# Reviewing a nanobody against a DUF5615 domain-containing protein

The nanobody covers a largely helical surface, with its flanking loops, on a DUF5615 domain-containing protein from Streptosporangiales. Nothing here has been assayed: all structures and effects on binding are model predictions.

Target sequence: MNFLVDENLSPRVAELLTKAGHDAVHVRDLQATRAPDTTIMELAVADSRTIISADTDFGALLAHARATEPSVILVRELMELRPPDLVNVILANLEVLEQHLQTGAIAAFTTGGIRVRALPLR

Starting nanobody: QVQLVESGGGLVQAGGSLRLSCAASGFTFSKSAMYWYRQAPGKEREWVAAILYYLRLDEYADSVKGRFTISRDNAKNTVYLQMNSLKPEDTAVYYCYVVRKKPYWGQGTQVTVSA

Backbone model:
């Protein structure tokens, strides 16, 4: 799968996803200083990337735009995990999530499980 | 190959105006967001303006809102930055920017605003 890892996550998340056979880039690799979240959404759509972020504001942006993409993986509740452990949790669940993320979804990883909402949001 | 070529820079007095152009080639321009960045001497590059494709928004840094206008002509594969009410702090090299899997930058055009 194709991923865009947000600046609130370690660049090592993108590295580890790449080692696992995915196409992942980190926002800092785009050499953009202080780009707004709308630009991050635009960049993800342009390259068919799923955003991985701890920032829940992407949900509001997607809802406001009535957007059908990009898909977003929210990991705010997993921020205590080291990058290898975070990536392992994501990878362990990709088989279940892949269909949803390819058709447009927000997948929120919580301590109680994964919540999936189809795009566009209400 | 992606190419971005800026033009239209120069020397202008404070309060004056300039229009920058960026000619683009090597990608589907009409379906791409386009960006202007600038770099003043001794400072890091900073975002100035964006014309978004998917979200259909024009966005500006707070420091240039109301003075600068980004626009595009898809027939000419060209993005513009109209800069009005120029200030000495707008002095910088201005760069056109696009991301197509990786970032691409133009060579830049110098803008100098004298007091």
């Amino acid at each position: 799968m194709n991923f865009l890892v947000d600046e609130n996550l370690s660049p090592r998340v993108a590295e580890l996803l790449t080692k696992a056979g995915h196409d992942a880039v980190h926002v800092r690799d785009l050499q953009a200083t202080r780009a707004p979240d709308t630009t991050i959404m635009e960049l993800a759509v342009a390259d068919s990337r799923t955003i991985i972020s701890a920032d829940t504001d992407f949900g509001a942006l997607l809802a406001h735009a009535r957007a059908t993409e990009p898909s977003v993986i929210l990991v705010r509740e997993l921020m205590e995990l080291r990058p290898p452990d975070l990536v392992n949790v994501i990878l362990a669940n990709l088989e279940v999530l892949e269909q949803h993320l390819q058709t447009g979804a927000i997948a929120a990883f919580t301590t109680g499980g994964i919540r999936v909402r189809a795009l566009p949001l209400r | 190959q992606v190419q971005l070529v800026e033009s239209g820079g120069g020397l202008v007095q404070a309060g004056g105006s300039l229009r920058l152009s960026c000619a683009a080639s090597g990608f589907t321009f009409s379906k791409s967001a386009m960006y202007w960045y600038r770099q003043a001497p001794g400072k890091e590059r900073e975002w100035v303006a964006a014309i978004l494709y998917y979200l259909r928004l024009d966005e500006y840094a707070d420091s240039v809102k109301g003075r600068f206008t980004i626009s595009r002509d898809n027939a000419k594969n060209t993005v513009y930055l109209q800069m009005n009410s120029l200030k000495p702090e707008d002095t910088a090299v201005y760069y056109c920017y696009v991301v197509r899997k990786k970032p691409y930058w133009g060579q830049g055009t110098q803008v100098t605003v004298s007091a």

Both chains are numbered sequentially, without an antibody numbering scheme, and every edit is to the binder. At the start, CDR1 and CDR2 meet the target's helix around Thr38, Thr39 and Glu42, with CDR2 extending to the loop at Ala67 to Glu69. CDR3 covers the target's Leu30, Gln31, Leu43 and Asp47.

## Y35I + L52R + L55N

Predicted binding with Y35I + L52R + L55N goes down sharply, and the mutant cannot be placed reliably. In the starting design, CDR1's Tyr35 rests on the target's Thr39, while CDR2's Leu52 and Leu55 flank its Thr38. Making both leucines polar plausibly spoils that packing, though the edits cannot be separated.

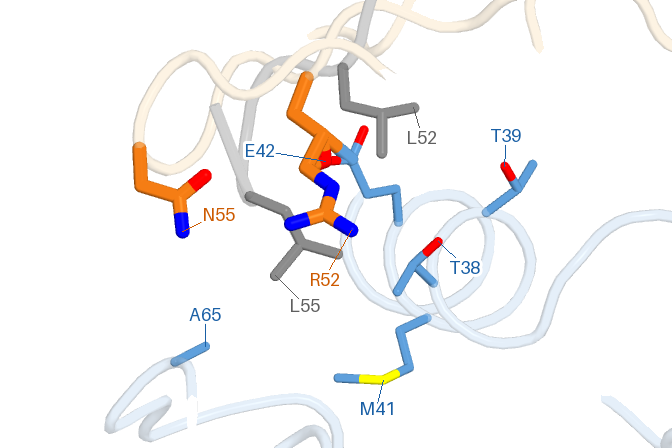
L52R and L55N near the target's Thr38, Met41 and Glu42, with old side chains gray, new ones orange and target residues blue. In every panel, a dashed line is a polar contact in that particular model; a bond that most other predictions lack is treated as absent in the text.

## A33S + V99Y + P103E

The modelled interface after A33S + V99Y + P103E is far less stable, with no dependable binding geometry. Beforehand, CDR1's Ala33 touches the target's Glu42, CDR3's Val99 its Leu43, and CDR3's Pro103 its Leu30 and Gln31. One possible cause is trading a rigid, nonpolar proline for a charge beside a leucine.

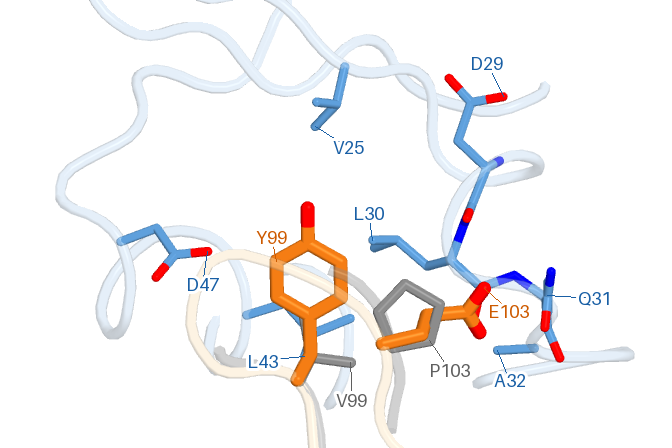
V99Y and P103E, laid onto the earlier pose, near the target's Leu30, Gln31 and Leu43.

## L55F

In a word, the prediction for L55F is better. Leu55 touches the target's Thr38 and Met41; phenylalanine leaves Thr38, keeps Met41 and reaches Glu42, Ala65 and Pro70, a broader surface that may suit a ring. Elsewhere, framework Tyr37 gains hydrogen bonds to the target's Leu30 and Gln31 backbone, while framework Trp105 loses its bond to Gln31. L55F is carried forward.

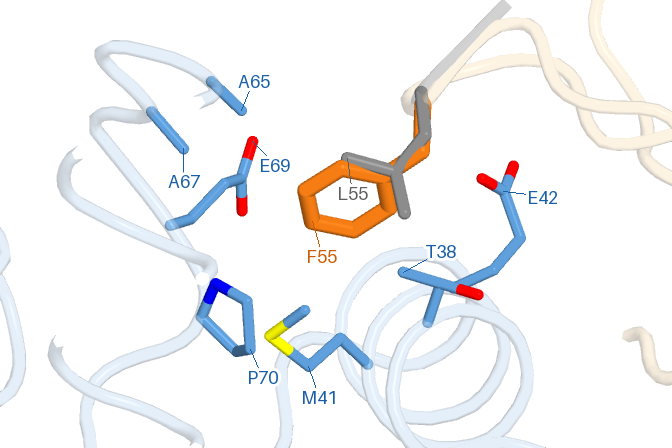
L55F with the target's Met41, Glu42, Ala65 and Pro70.

## Y53H + Y54V + L57Q

On this prediction, Y53H + Y54V + L57Q would make binding weaker than in the best design so far. Within CDR2, His53 keeps the backbone hydrogen bond to the target's Glu42, and Gln57 still touches its Thr38. Val54, however, is too short for the tyrosine's packing and hydrogen bonds along the target's Ala67 to Glu69, which may explain the loss.

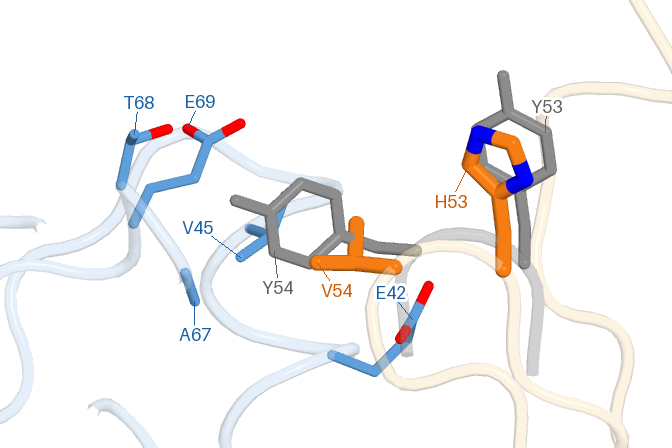
Y54V and Y53H with the target's Glu42, Val45 and Ala67 to Glu69.

## Y53H + Y97W + V99Y

Y53H + Y97W + V99Y is likely a wash. His53 again preserves the backbone bond. Tyr99 extends beyond the target's Leu43 to Leu30 and hydrogen-bonds to its Asp47 and Arg49. Against that, CDR3's Trp97 trades the tyrosine's bond to the target's Leu30 backbone for contact with Leu43, and the binder's Tyr35 and Lys101 lose contacts. Gains and losses may cancel, and the edits are not kept.

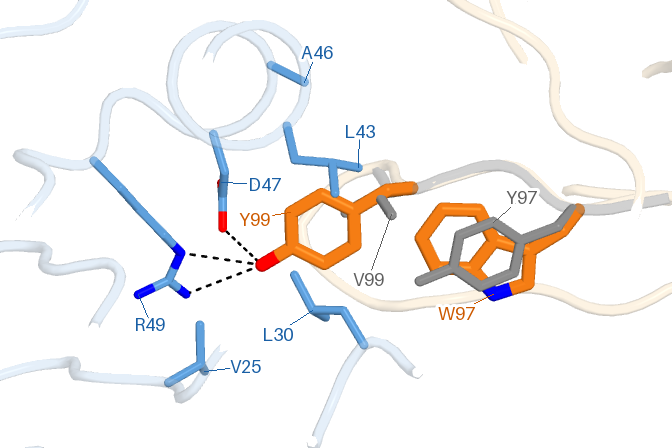
V99Y and Y97W with the target's Leu30, Leu43, Asp47 and Arg49.

## E59D + V99Y

With E59D + V99Y, predicted affinity increases greatly. CDR2's shorter Asp59 keeps the hydrogen bond to the target's Thr38 but leaves its Pro36. Where valine reaches only the target's Leu43, Tyr99 lies against Leu30 as well and bonds to Asp47. A ring with a hydroxyl suits such a mixed patch, although neither edit is tested alone. The binder's Trp105 also regains its bond to the target's Gln31, as Tyr37 loses its bonds. Both edits are carried forward.

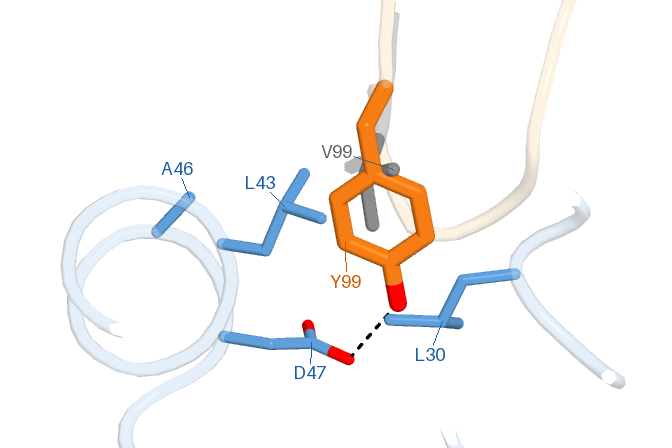
V99Y with the target's Leu30, Leu43 and Asp47.

## Y35W + D58I

With Y35W + D58I, computed binding stays put. Tyr35 only rests on the target's Thr39, whereas tryptophan hydrogen-bonds to it and spreads over Glu42 and Leu43. Framework Trp47 loses touch with the target's Ala35, and CDR2 position 58 has no lasting contact before or after. The added contacts bring no evident benefit, and neither edit stays.

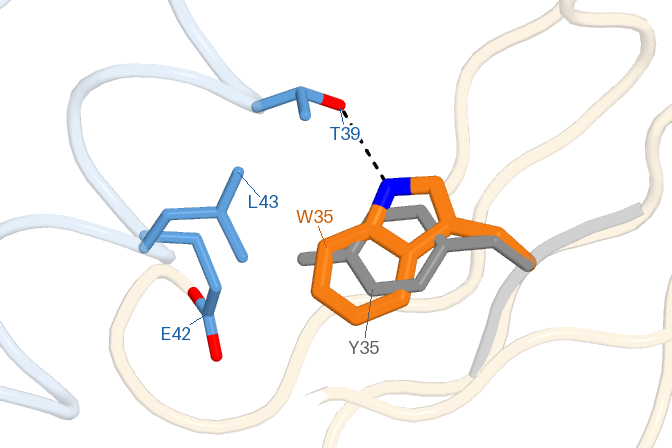
Y35W with the target's Thr39, Glu42 and Leu43.

## Y35W + Y53V + F55L

The modelled interface after Y35W + Y53V + F55L is less stable. Trp35 makes the same broad contacts, and Leu55 withdraws from the target's Val45, Ala65 and Pro70 to Thr38 and Met41. The binder's Tyr54 gains contact with the target's Ala67 and Glu69. Val53 retains the backbone bond; its branched side chain might strain CDR2, but the contacts do not settle the cause.

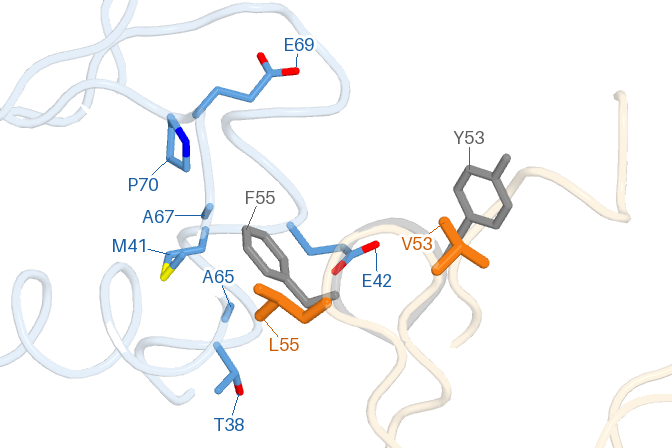
F55L and Y53V with the target's Thr38, Met41, Ala65 and Pro70.

## Y35M + L52Y + Y99M

The computed verdict on Y35M + L52Y + Y99M is much worse. Met35 adds contact with the target's Leu43, and Tyr52 adds hydrogen bonds to its Thr39. But Met99, lacking a hydroxyl, loses the target's Asp47, and the binder's Asp59 no longer bonds to Thr38. Those losses, or crowding at position 52, could outweigh the gains.

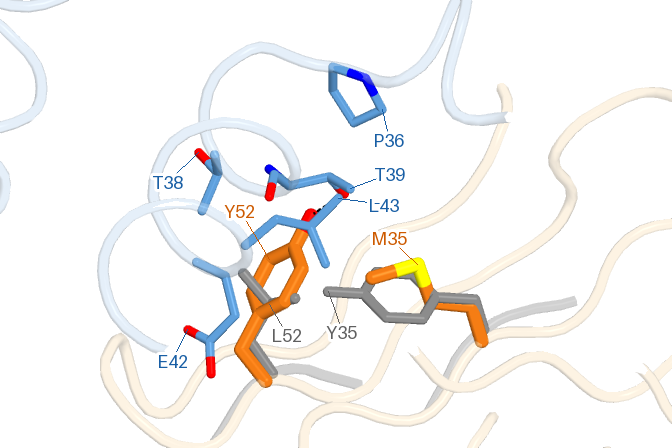
L52Y and Y35M with the target's Thr38, Thr39, Glu42 and Leu43.

## A33S + Y35W

On this prediction, A33S + Y35W would leave binding about the same. Serine adds a hydrogen bond to the target's Glu42, which alanine merely touches, and Trp35 again covers its Thr39, Glu42 and Leu43. The new bonds may only repay the cost of displacing water. The pair is not adopted here.

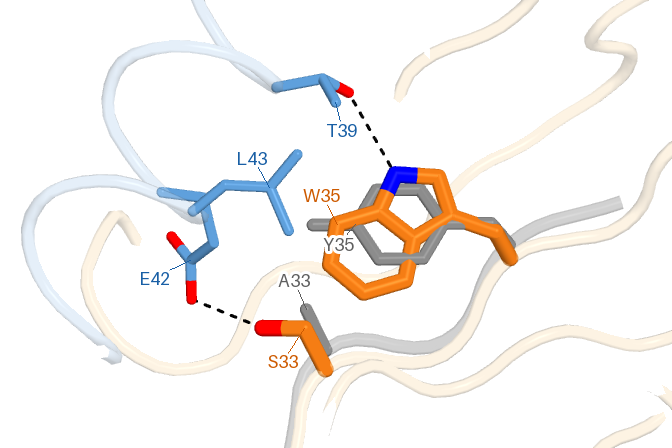
Y35W and A33S with the target's Thr39, Glu42 and Leu43.

## L52N + Y54I + L57D

L52N + Y54I + L57D is likely a major setback, and the model finds no trustworthy complex. In the best design so far, Leu52 and Leu57 cover the target's Thr38, and Tyr54 lies along its Glu42, Val45 and Ala46. The edits remove much of CDR2's packing surface and add a negative charge facing an acidic helix; either could hurt.

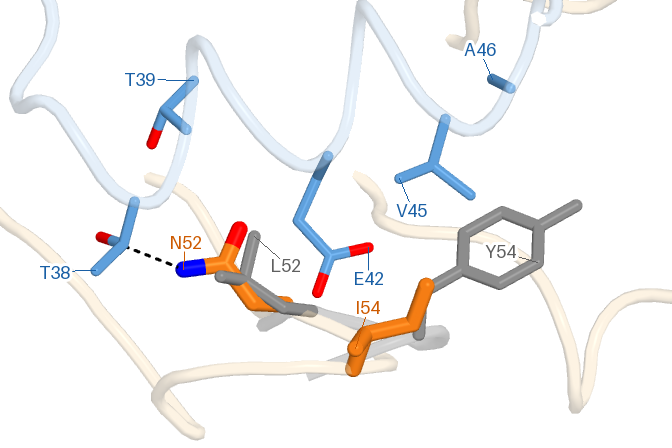
Y54I and L52N near the target's Thr38, Glu42, Val45 and Ala46.

## Y53R + P103E

With Y53R + P103E, affinity will probably fall steeply, and the binder's placement becomes uncertain. Tyr53 bonds to the target's Glu42 through its backbone, so arginine has no assured salt bridge to gain. Pro103 normally sits against the target's Leu30 and Gln31. This is another large loss involving P103E, which casts suspicion on it without isolating it.

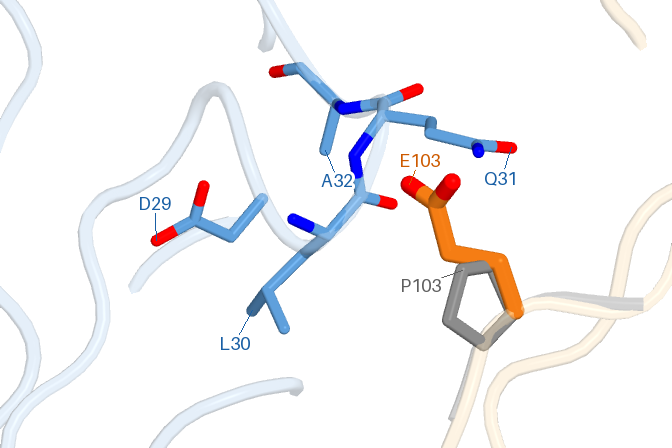
P103E, laid onto the earlier pose, near the target's Asp29, Leu30 and Gln31.

## Y35T + D59S + K101A

Predicted binding with Y35T + D59S + K101A holds roughly level. Thr35 loses steady contact with the target, Ser59 gives up the bond to its Thr38, and CDR3 position 101 only grazes its Asp47 as either lysine or alanine. The binder's Leu52 and Phe55 pick up the target's Thr39 and Ala67, respectively, perhaps compensating. The edited side chains seem dispensable here, but the mutant is not kept.

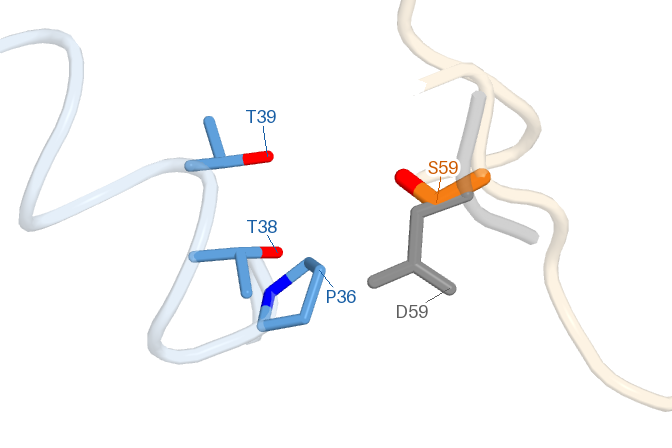
D59S with the target's Pro36, Thr38 and Thr39.

## Y53D + Y54W + Y97N

The modelled interface after Y53D + Y54W + Y97N is far less stable, with no convincing arrangement of the chains. Asp53 could repel the target's Glu42, Trp54 may not fit the tyrosine's place along its Val45 and Ala46, and Asn97 is probably too short to reach its Leu30 backbone. Their shares of the loss are unknown.

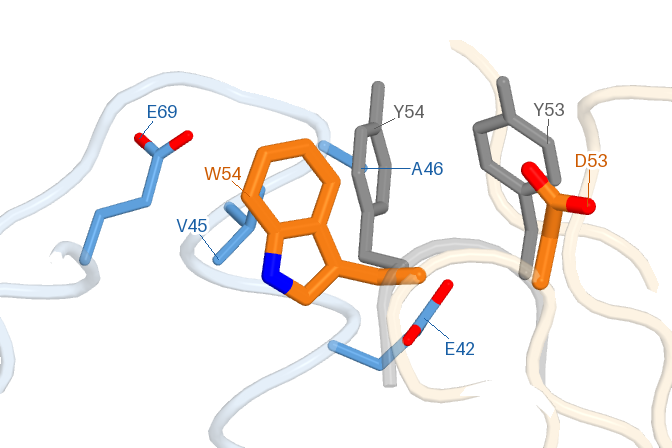
Y54W and Y53D, laid onto the earlier pose, near the target's Glu42, Val45 and Ala46.

## A33S + Y35W + F55L

The one-word prediction for A33S + Y35W + F55L is better. Ser33 and Trp35 hydrogen-bond to the target's Glu42 and Thr39, respectively. Leu55 returns to the target's Thr38 and Met41, while the binder's Tyr54 regains Ala67 and the Glu69 backbone.

Since A33S + Y35W alone is neutral, F55L makes the difference in this background, perhaps by leaving Tyr54 room. Yet phenylalanine is favored in the starting design, and leucine fares worse in Y35W + Y53V + F55L, so the preference appears to depend on its neighbors. All three edits are carried forward.

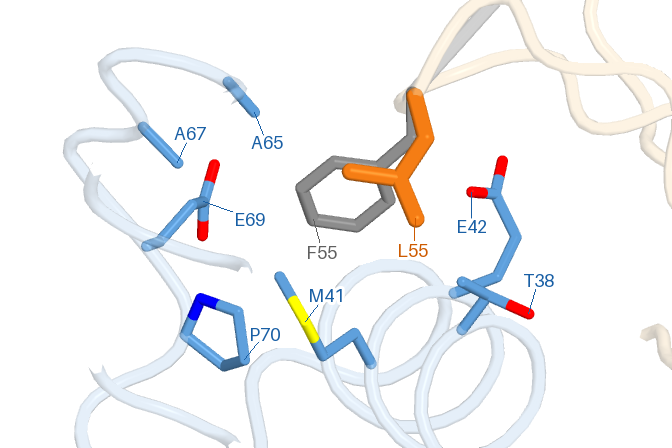
F55L with the target's Thr38, Met41, Ala67 and Glu69.

## W35F + Y54L + D59S

On this prediction, W35F + Y54L + D59S would make binding much weaker, with no credible docked structure. Phe35 cannot supply tryptophan's hydrogen bond to the target's Thr39, nor Leu54 the tyrosine's to its Glu69 backbone, and Asp59's bond to Thr38 is at risk. Smaller residues at 35 and 59 are tolerated in an earlier background, which points tentatively to position 54.

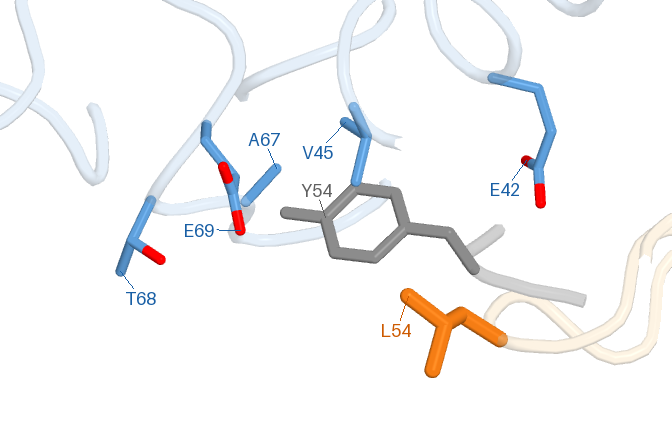
Y54L, laid onto the earlier pose, near the target's Val45, Ala67 and Glu69.

## The resulting design

The best design overall is A33S + Y35W + E59D + V99Y relative to the start, with position 55 back to leucine. It is predicted to bind far better than the starting nanobody, through a confidently modelled interface.

Final nanobody: QVQLVESGGGLVQAGGSLRLSCAASGFTFSKSSMWWYRQAPGKEREWVAAILYYLRLDDYADSVKGRFTISRDNAKNTVYLQMNSLKPEDTAVYYCYVYRKKPYWGQGTQVTVSA

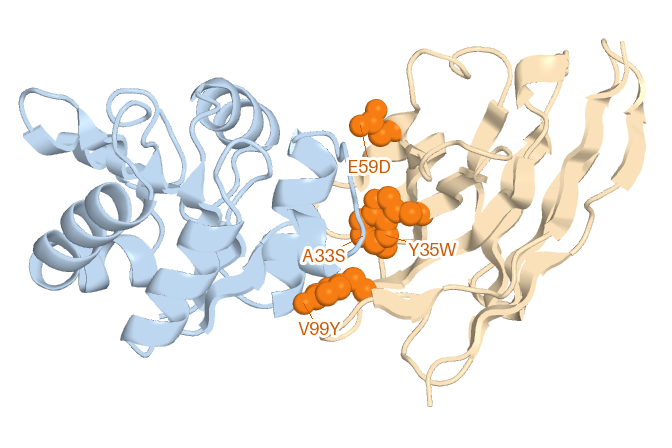
The whole final complex, with the target pale blue, the binder pale orange and side chains that differ from the start as orange spheres.

## What this target wants

The predictions favor a CDR2 whose backbone at 53 to 55 hydrogen-bonds to the target's Glu42, with Leu52 against its Thr38 and Tyr54 reaching across its Val45 toward Glu69. Every mutant replacing Leu52 or Tyr54 does worse, though always with other edits present. Position 55 suits a hydrophobic side chain against the target's Met41, with leucine preferred alongside Ser33 and Trp35. Those two offer hydrogen bonds to the target's Glu42 and Thr39 but give no gain by themselves.

In CDR3, the predictions favor Tyr99 spanning the target's Leu30, Leu43 and Asp47, introduced together with CDR2's Asp59. They also support keeping Tyr97 and Pro103 beside the target's Leu30. Binder positions 58 and 101 look permissive.

The edits to avoid, all judged in combinations, are charges at binder positions 53 and 103, polar replacements for the CDR2 leucines, and any of the tested substitutes for Tyr54. Extra contacts alone are a poor guide to predicted affinity on this surface.